Side-chain swaps in a nanobody against a nucleotidyltransferase domain protein

The target was a nucleotidyltransferase domain protein from Eubacteriales.

Target sequence: MKMHSQEQIQTITKEIVDEVIQLLQENVYKIVLYGSYARGDFTKESDIDVLILLNCDKEQVMKYRKQISRLSSRIGLKNDVEVSLLLRDRETFEKQGDTLPFYKNVKKEGVALYE

Starting nanobody, numbered sequentially along the chain: DVQLVESGGGLVQPGGSLRLSCAYSGSVSRFITLDWYRQAPGKERELVAGIIIGIESGADSTNYADSVKGRFTISRDSAKNTVYLQMNSLKPEDTAVYYCNAFAIRRRRAEIYWGQGTQVTVSS

Predicted complex (target, then binder):
Amino acid sequence: MKMHSQEQIQTITKEIVDEVIQLLQENVYKIVLYGSYARGDFTKESDIDVLILLNCDKEQVMKYRKQISRLSSRIGLKNDVEVSLLLRDRETFEKQGDTLPFYKNVKKEGVALYE
Amino acid sequence: DVQLVESGGGLVQPGGSLRLSCAYSGSVSRFITLDWYRQAPGKERELVAGIIIGIESGADSTNYADSVKGRFTISRDSAKNTVYLQMNSLKPEDTAVYYCNAFAIRRRRAEIYWGQGTQVTVSS
């Protein structure tokens, strides 16, 4: 894999946000960048890690997983980078955000891309 | 509308110092990153220094290109809506147009903003 410049990552990240909003529209509550790209210590093997929080319940979130998986693969292939899009309902994130290690790390290190 | 205006560039001898300023105006909900880039003639634009603005207060971090680490310092004064790049121990290879860049949320969308650039020339 090719090492991307910061400018390229910024553009890819905006593309992710725009495509997610286009697909899910008013269902999107927040989009958060986390992991090495949010910390600024990424390598050529690093995924672009994005958490998408939806205003719908867990069952509705599951209906979007295949569409989101296809979106992440398309953007990843287009830009020669691994894109990881994680969908979660807002309620679970807010209730478990201070107890589960993953959600705590997202709150600590994450960068809001949409809110 | 969001605008970025750089200033402070100029001609300086090797070993000298310059301080670049980027005044930003307009309304954003939140900044994601505030960065300085540079582009030398015939080269691609590259990140020089950046501030990554975390969700939590105090979670901001800075990063630097290896070529400037220890010599350049990025900082921000939110009260003055300004980002600074302090450049010390300047070398001829630092000669470039320096650009301010903001990645920010405006009206619930992530947007990318660029300044027009300011020339820095390091020459004897």

All structures and binding effects were predicted from modelled interfaces, not measured.

Step 1. The binder's Phe103 to Tyr swap was predicted to be beneficial. In CDR3, the phenylalanine had rested against target Gln10, Thr13 and Lys14. Tyrosine packed against target Gln10 and Leu113 and hydrogen-bonded to Thr13 and the backbone of Gln10 and Lys14, so its hydroxyl probably anchored the ring to this helix. Binder Thr33 also gained a hydrogen bond to target Gln10, while binder Ala110 lost its contacts with target Lys14 and Val17. This variant became the parent.

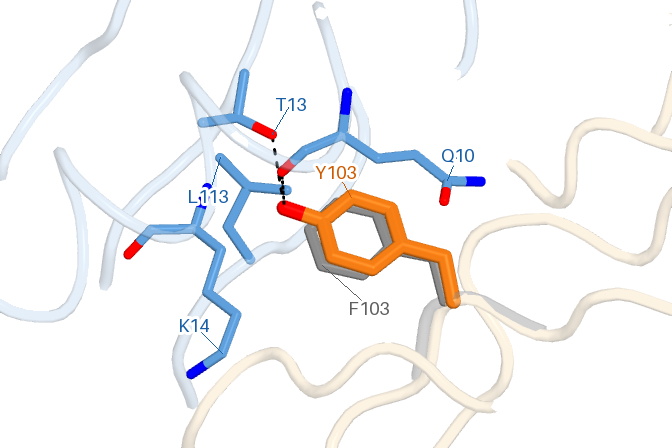
Binder Phe103 (gray) to Tyr (orange), with target Gln10, Thr13, Lys14 and Leu113 in blue. Here and below, any dashes link polar atoms that lie close in one sampled model; a bond that most other predictions lack is treated as absent in the text.

Step 2. The binder was modified through Asn101 to Tyr and Ile112 to Asn, both in CDR3, and its predicted affinity fell sharply. In the parent, Asn101 hydrogen-bonded to target Gln10, and Ile112 lay against target Gln10 and Lys14. The variant could not be placed reliably. Added bulk at one site or lost nonpolar surface at the other could have been responsible.

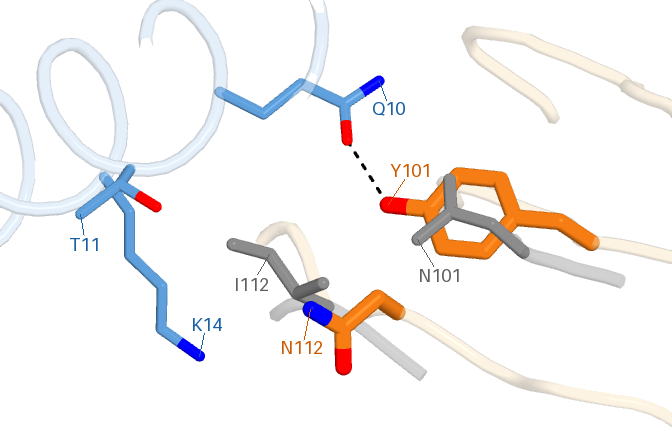
Binder Asn101 to Tyr and Ile112 to Asn, with target Gln10, Thr11 and Lys14.

Step 3. Once the binder acquired Ile52 to Ser and Tyr103 to Asp, the complex was expected to be much less stable than the parent's. Ile52, in CDR2, had only grazed target Ala38, Arg39, Gly40 and Val111, whereas binder Tyr103 was closely engaged. Losing the ring seemed the likelier cause, but the swaps were not separated and no dependable pose emerged.

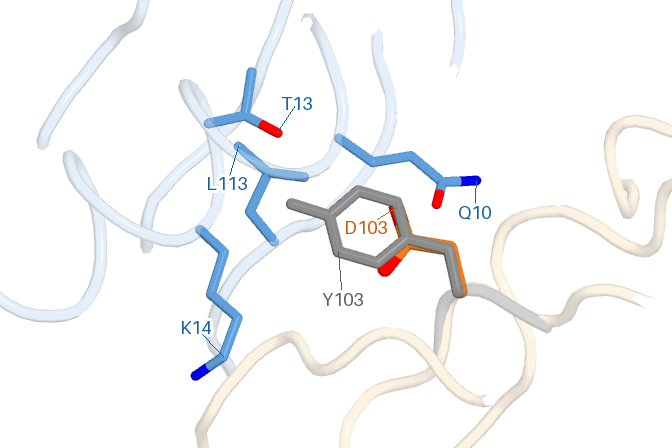
Binder Tyr103 to Asp, overlaid on the parent's pose, with target Gln10, Thr13, Lys14 and Leu113.

Step 4. Computed against the parent, Arg108 to Phe in CDR3 was strongly negative for binding. The arginine had packed against target Tyr114 and Glu115, with a hydrogen bond to the first and a backbone pairing with the second. Phenylalanine's rigid side chain cannot hydrogen-bond, which may have mattered, although the variant's placement was uncertain.

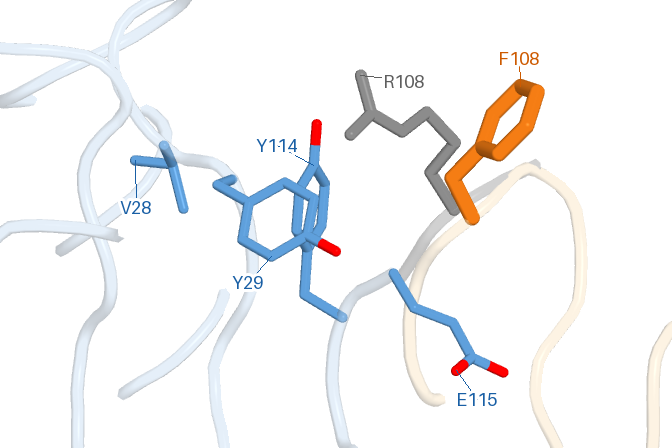
Binder Arg108 to Phe, with target Val28, Tyr29, Tyr114 and Glu115.

Step 5. The binder's Tyr103 to Arg swap was judged roughly inconsequential for predicted binding. The pose shifted, and arginine lay against target Val111 without the tyrosine's hydrogen bonds. Binder Thr33 traded target Gln10 for Val111, and binder Ile52 reached target Glu109. The new contacts may have offset the losses, but the parent retained Tyr103.

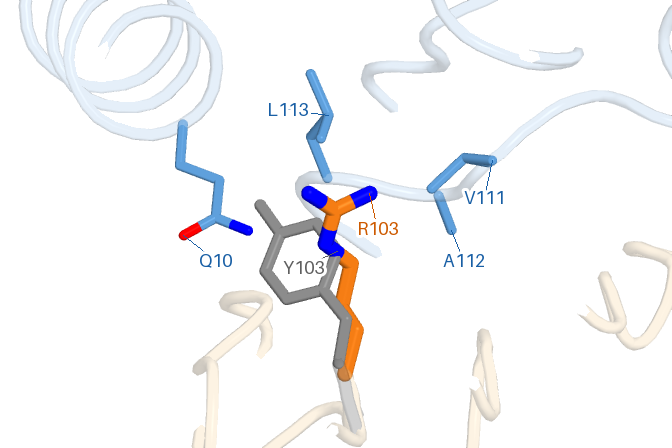
Binder Tyr103 to Arg, the parent overlaid on the new pose, with target Gln10, Val111, Ala112 and Leu113.

Step 6. With Arg30 to Met and Tyr103 to Val, the binder's modelled affinity fell far below the parent's. Arg30, in CDR1, had formed a salt bridge with target Glu115, which neutral methionine cannot make. Valine lacks the reach and hydroxyl with which tyrosine engaged the target helix. Either loss could have contributed, and no reliable structure was obtained.

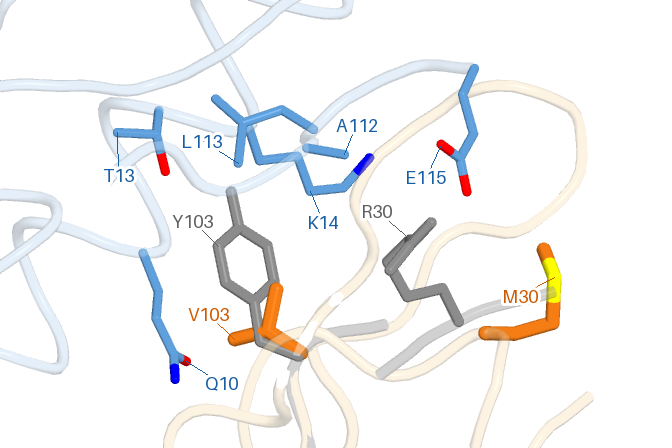
Binder Arg30 to Met and Tyr103 to Val, overlaid on the parent's pose, with target Gln10, Thr13, Lys14, Ala112, Leu113 and Glu115.

Step 7. Given Ile112 to His in the binder, the complex was predicted to be much less stable. The parent's isoleucine had leaned on target Gln10 and Lys14, whose polar tips sit on hydrocarbon stems. A flat, polar ring probably suited those stems poorly, though the variant's pose was unresolved.

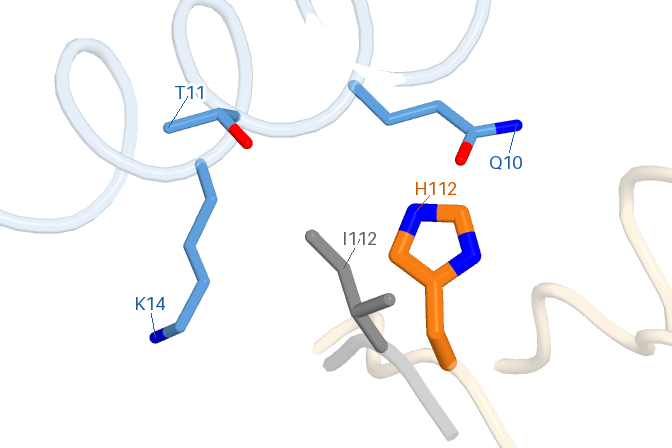
Binder Ile112 to His, with target Gln10, Thr11 and Lys14.

Step 8. Relative to the parent, Ile32 to Tyr in CDR1 was computed to be strongly negative for binding. Isoleucine had sat against the hydrophobic target residues Val111 and Leu113. Tyrosine may have been too large for this patch, but there was no trustworthy pose to confirm crowding.

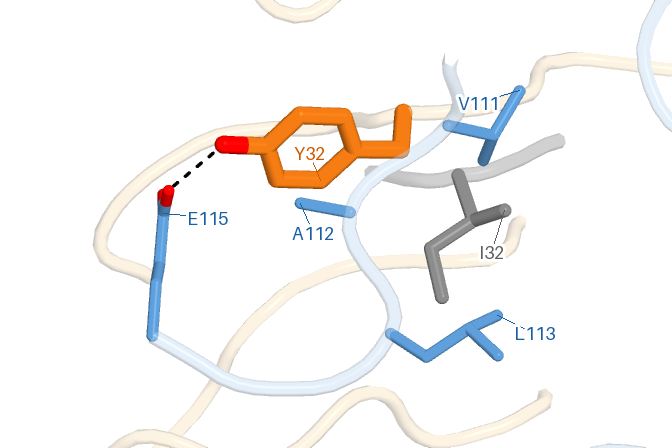
Binder Ile32 to Tyr, with target Val111, Ala112, Leu113 and Glu115.

Step 9. The binder's Ile112 to Asp swap was predicted to be highly detrimental. Although aspartate could in principle pair with target Lys14, no convincing complex was modelled. As with histidine, the result suggested that nonpolar packing against target Gln10 and Lys14 mattered more here than polar pairing.

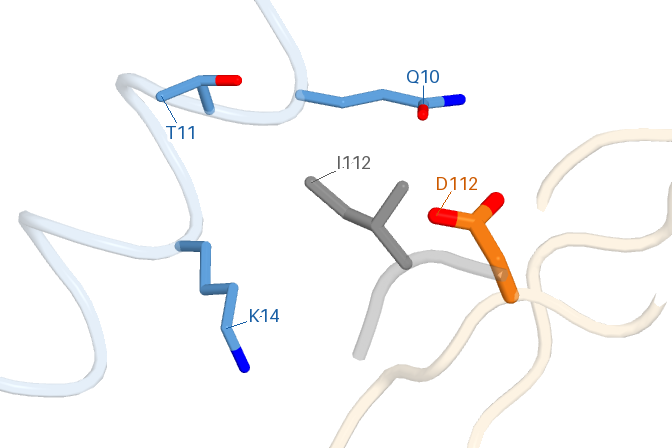
Binder Ile112 to Asp, with target Gln10, Thr11 and Lys14.

Step 10. The binder was modified through Ile112 to Pro, and its predicted affinity fell. Proline kept the contact with target Lys14 but lost Gln10. Elsewhere, binder Ile55 lost its packing against target Val32 and its backbone bond to target Gly110. Proline's nonpolar ring may have partly replaced isoleucine, costing less than histidine or aspartate had.

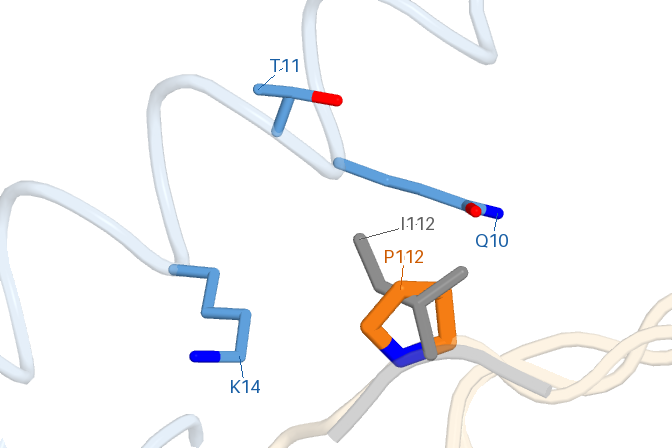
Binder Ile112 to Pro, with target Gln10, Thr11 and Lys14.

Step 11. With Asn101 to Met in the binder, the complex was expected to be much less stable than the parent's. Methionine is longer and lacks the amide that had bonded to target Gln10. Its contacts could not be established, but the result suggested a need for a compact polar side chain.

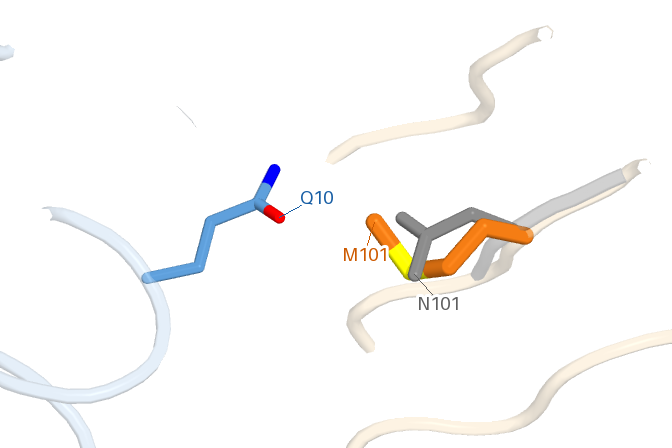
Binder Asn101 to Met, with target Gln10.

Step 12. Computed against the parent, Arg30 to Leu with Ala110 to Val was strongly negative for binding. Leucine removed the charge that paired with target Glu115. Binder Ala110, in CDR3, had packed and paired backbones with target Leu113, an arrangement that branched valine might disturb. The pose was uncertain, and neither effect was isolated.

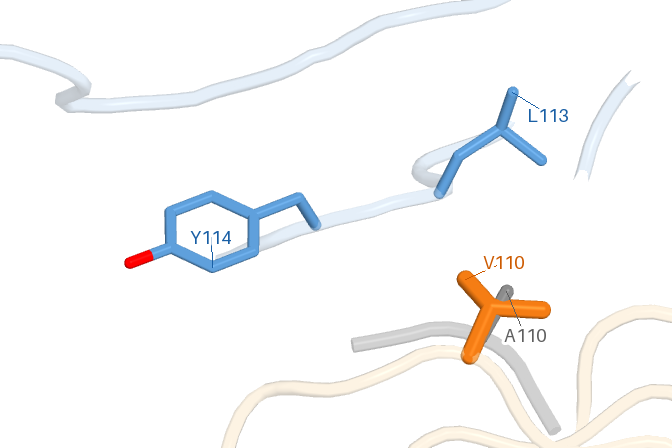
Binder Ala110 to Val, overlaid on the parent's pose, with target Leu113 and Tyr114.

Step 13. Combining Arg30 to Leu with Ile52 to Pro in the binder was predicted to be highly detrimental. Leucine again could not form the salt bridge to target Glu115. Binder Ile52 had made only marginal contact, but proline could have distorted CDR2. No credible pose was available to distinguish these explanations.

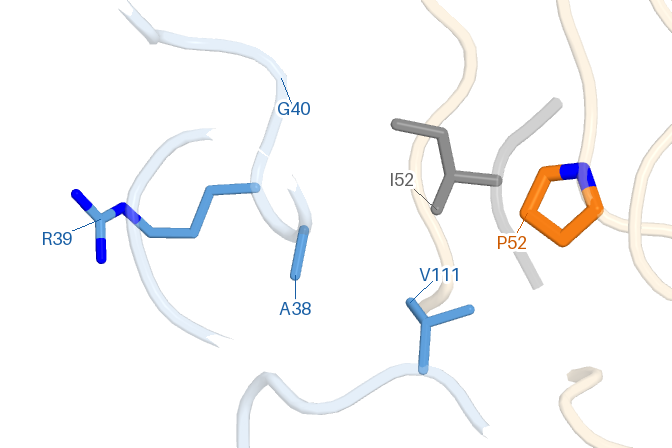
Binder Ile52 to Pro, overlaid on the parent's pose, with target Ala38, Arg39, Gly40 and Val111.

Step 14. Through Arg108 to Met, the binder's modelled affinity dropped steeply. Methionine preserved the packing against target Tyr114 and Glu115 and the backbone pairing, but lost the hydrogen bond to Tyr114. Binder Ile32 also parted from target Leu113, and binder Ile55 from target Val32 and Gly110. Together with the phenylalanine result, this implied that packing could not replace arginine's polar tip.

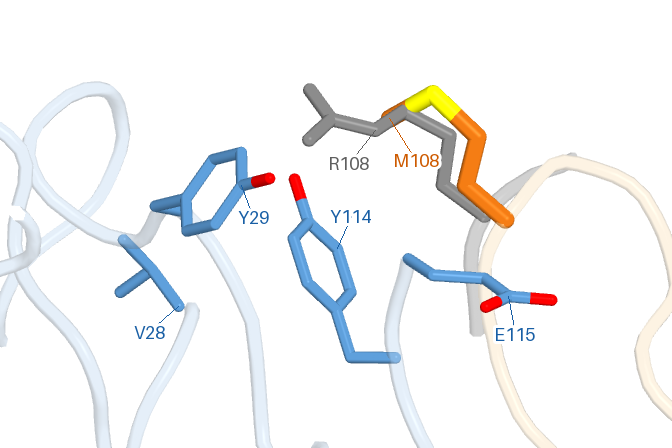
Binder Arg108 to Met, with target Val28, Tyr29, Tyr114 and Glu115.

Step 15. When the binder acquired Arg30 to Tyr and Glu56 to Gln, the predicted complex was much less stable. Tyrosine lay against target Ala112 and Glu115 without the salt bridge. In CDR2, Glu56 had contacted target Lys107, whereas glutamine only brushed target Lys108. Both swaps removed a charge near an opposite one, so either might explain the decline.

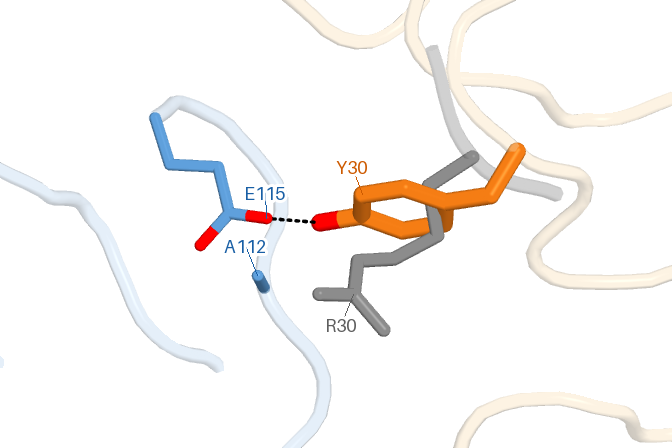
Binder Arg30 to Tyr, with target Ala112 and Glu115.

Step 16. Computed against the parent, Ser29 to Asp with Ala110 to Pro was strongly positive for binding. Binder position 29, in CDR1, had no persistent target contact before or after. Proline gave up alanine's contacts with target Leu113, packed against target Lys14 and Val17, and hydrogen-bonded through its backbone to Lys14. Binder Tyr103 lost contact with target Leu113, and binder Arg108 its backbone pairing with target Glu115. Proline may have stiffened CDR3 against the helix, but neither swap was tested alone. Both were kept.

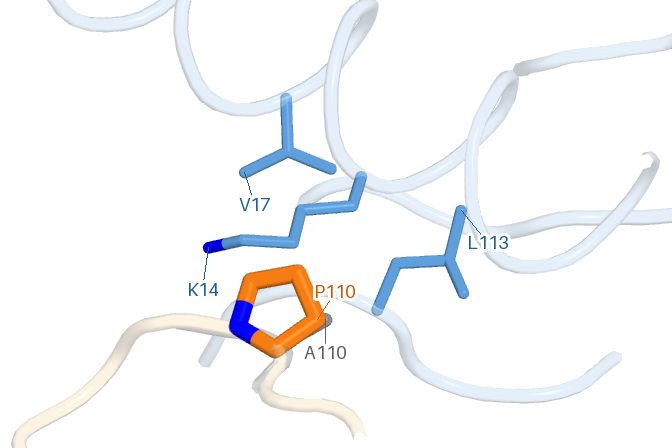
Binder Ala110 to Pro, with target Lys14, Val17 and Leu113.

The best design carried Ser29 to Asp, Phe103 to Tyr and Ala110 to Pro, and was predicted to bind far better than the starting nanobody.

Final sequence: DVQLVESGGGLVQPGGSLRLSCAYSGSVDRFITLDWYRQAPGKERELVAGIIIGIESGADSTNYADSVKGRFTISRDSAKNTVYLQMNSLKPEDTAVYYCNAYAIRRRRPEIYWGQGTQVTVSS

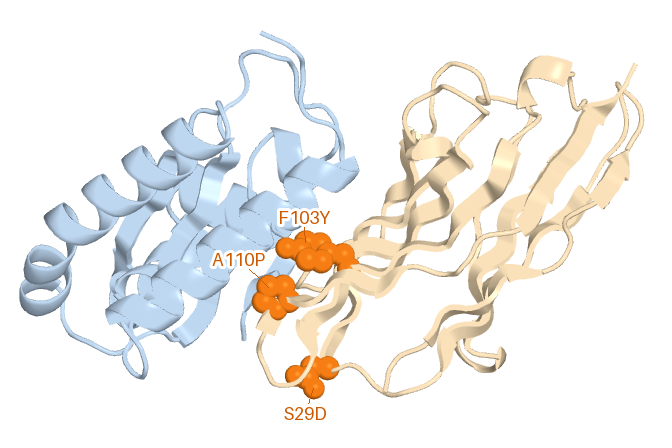
The final complex, with the target pale blue, the binder pale orange and side chains that differ from the start as orange spheres.

The predictions favored a binder that engaged both the target's first helix and its C-terminal strand. Along the helix, they favored tyrosine at binder position 103, a small amide at 101 and an aliphatic side chain at 112. Proline at 110 was favored in combination with aspartate at 29. Along the strand and chain end, they favored isoleucine at binder position 32 and arginine at 108, and probably arginine at 30, which was only changed in paired swaps.

Untested contacts also supported the final model. Binder Ile55 and Ile105 packed along the strand, and binder Arg45, Arg109 and Glu111 formed salt bridges with target Glu7, Asp18 and Lys14, respectively. The predictions argued against polar residues or proline at binder position 112, a large aromatic at 32, and nonpolar replacements for the hydrogen-bonding side chains at 101 and 108.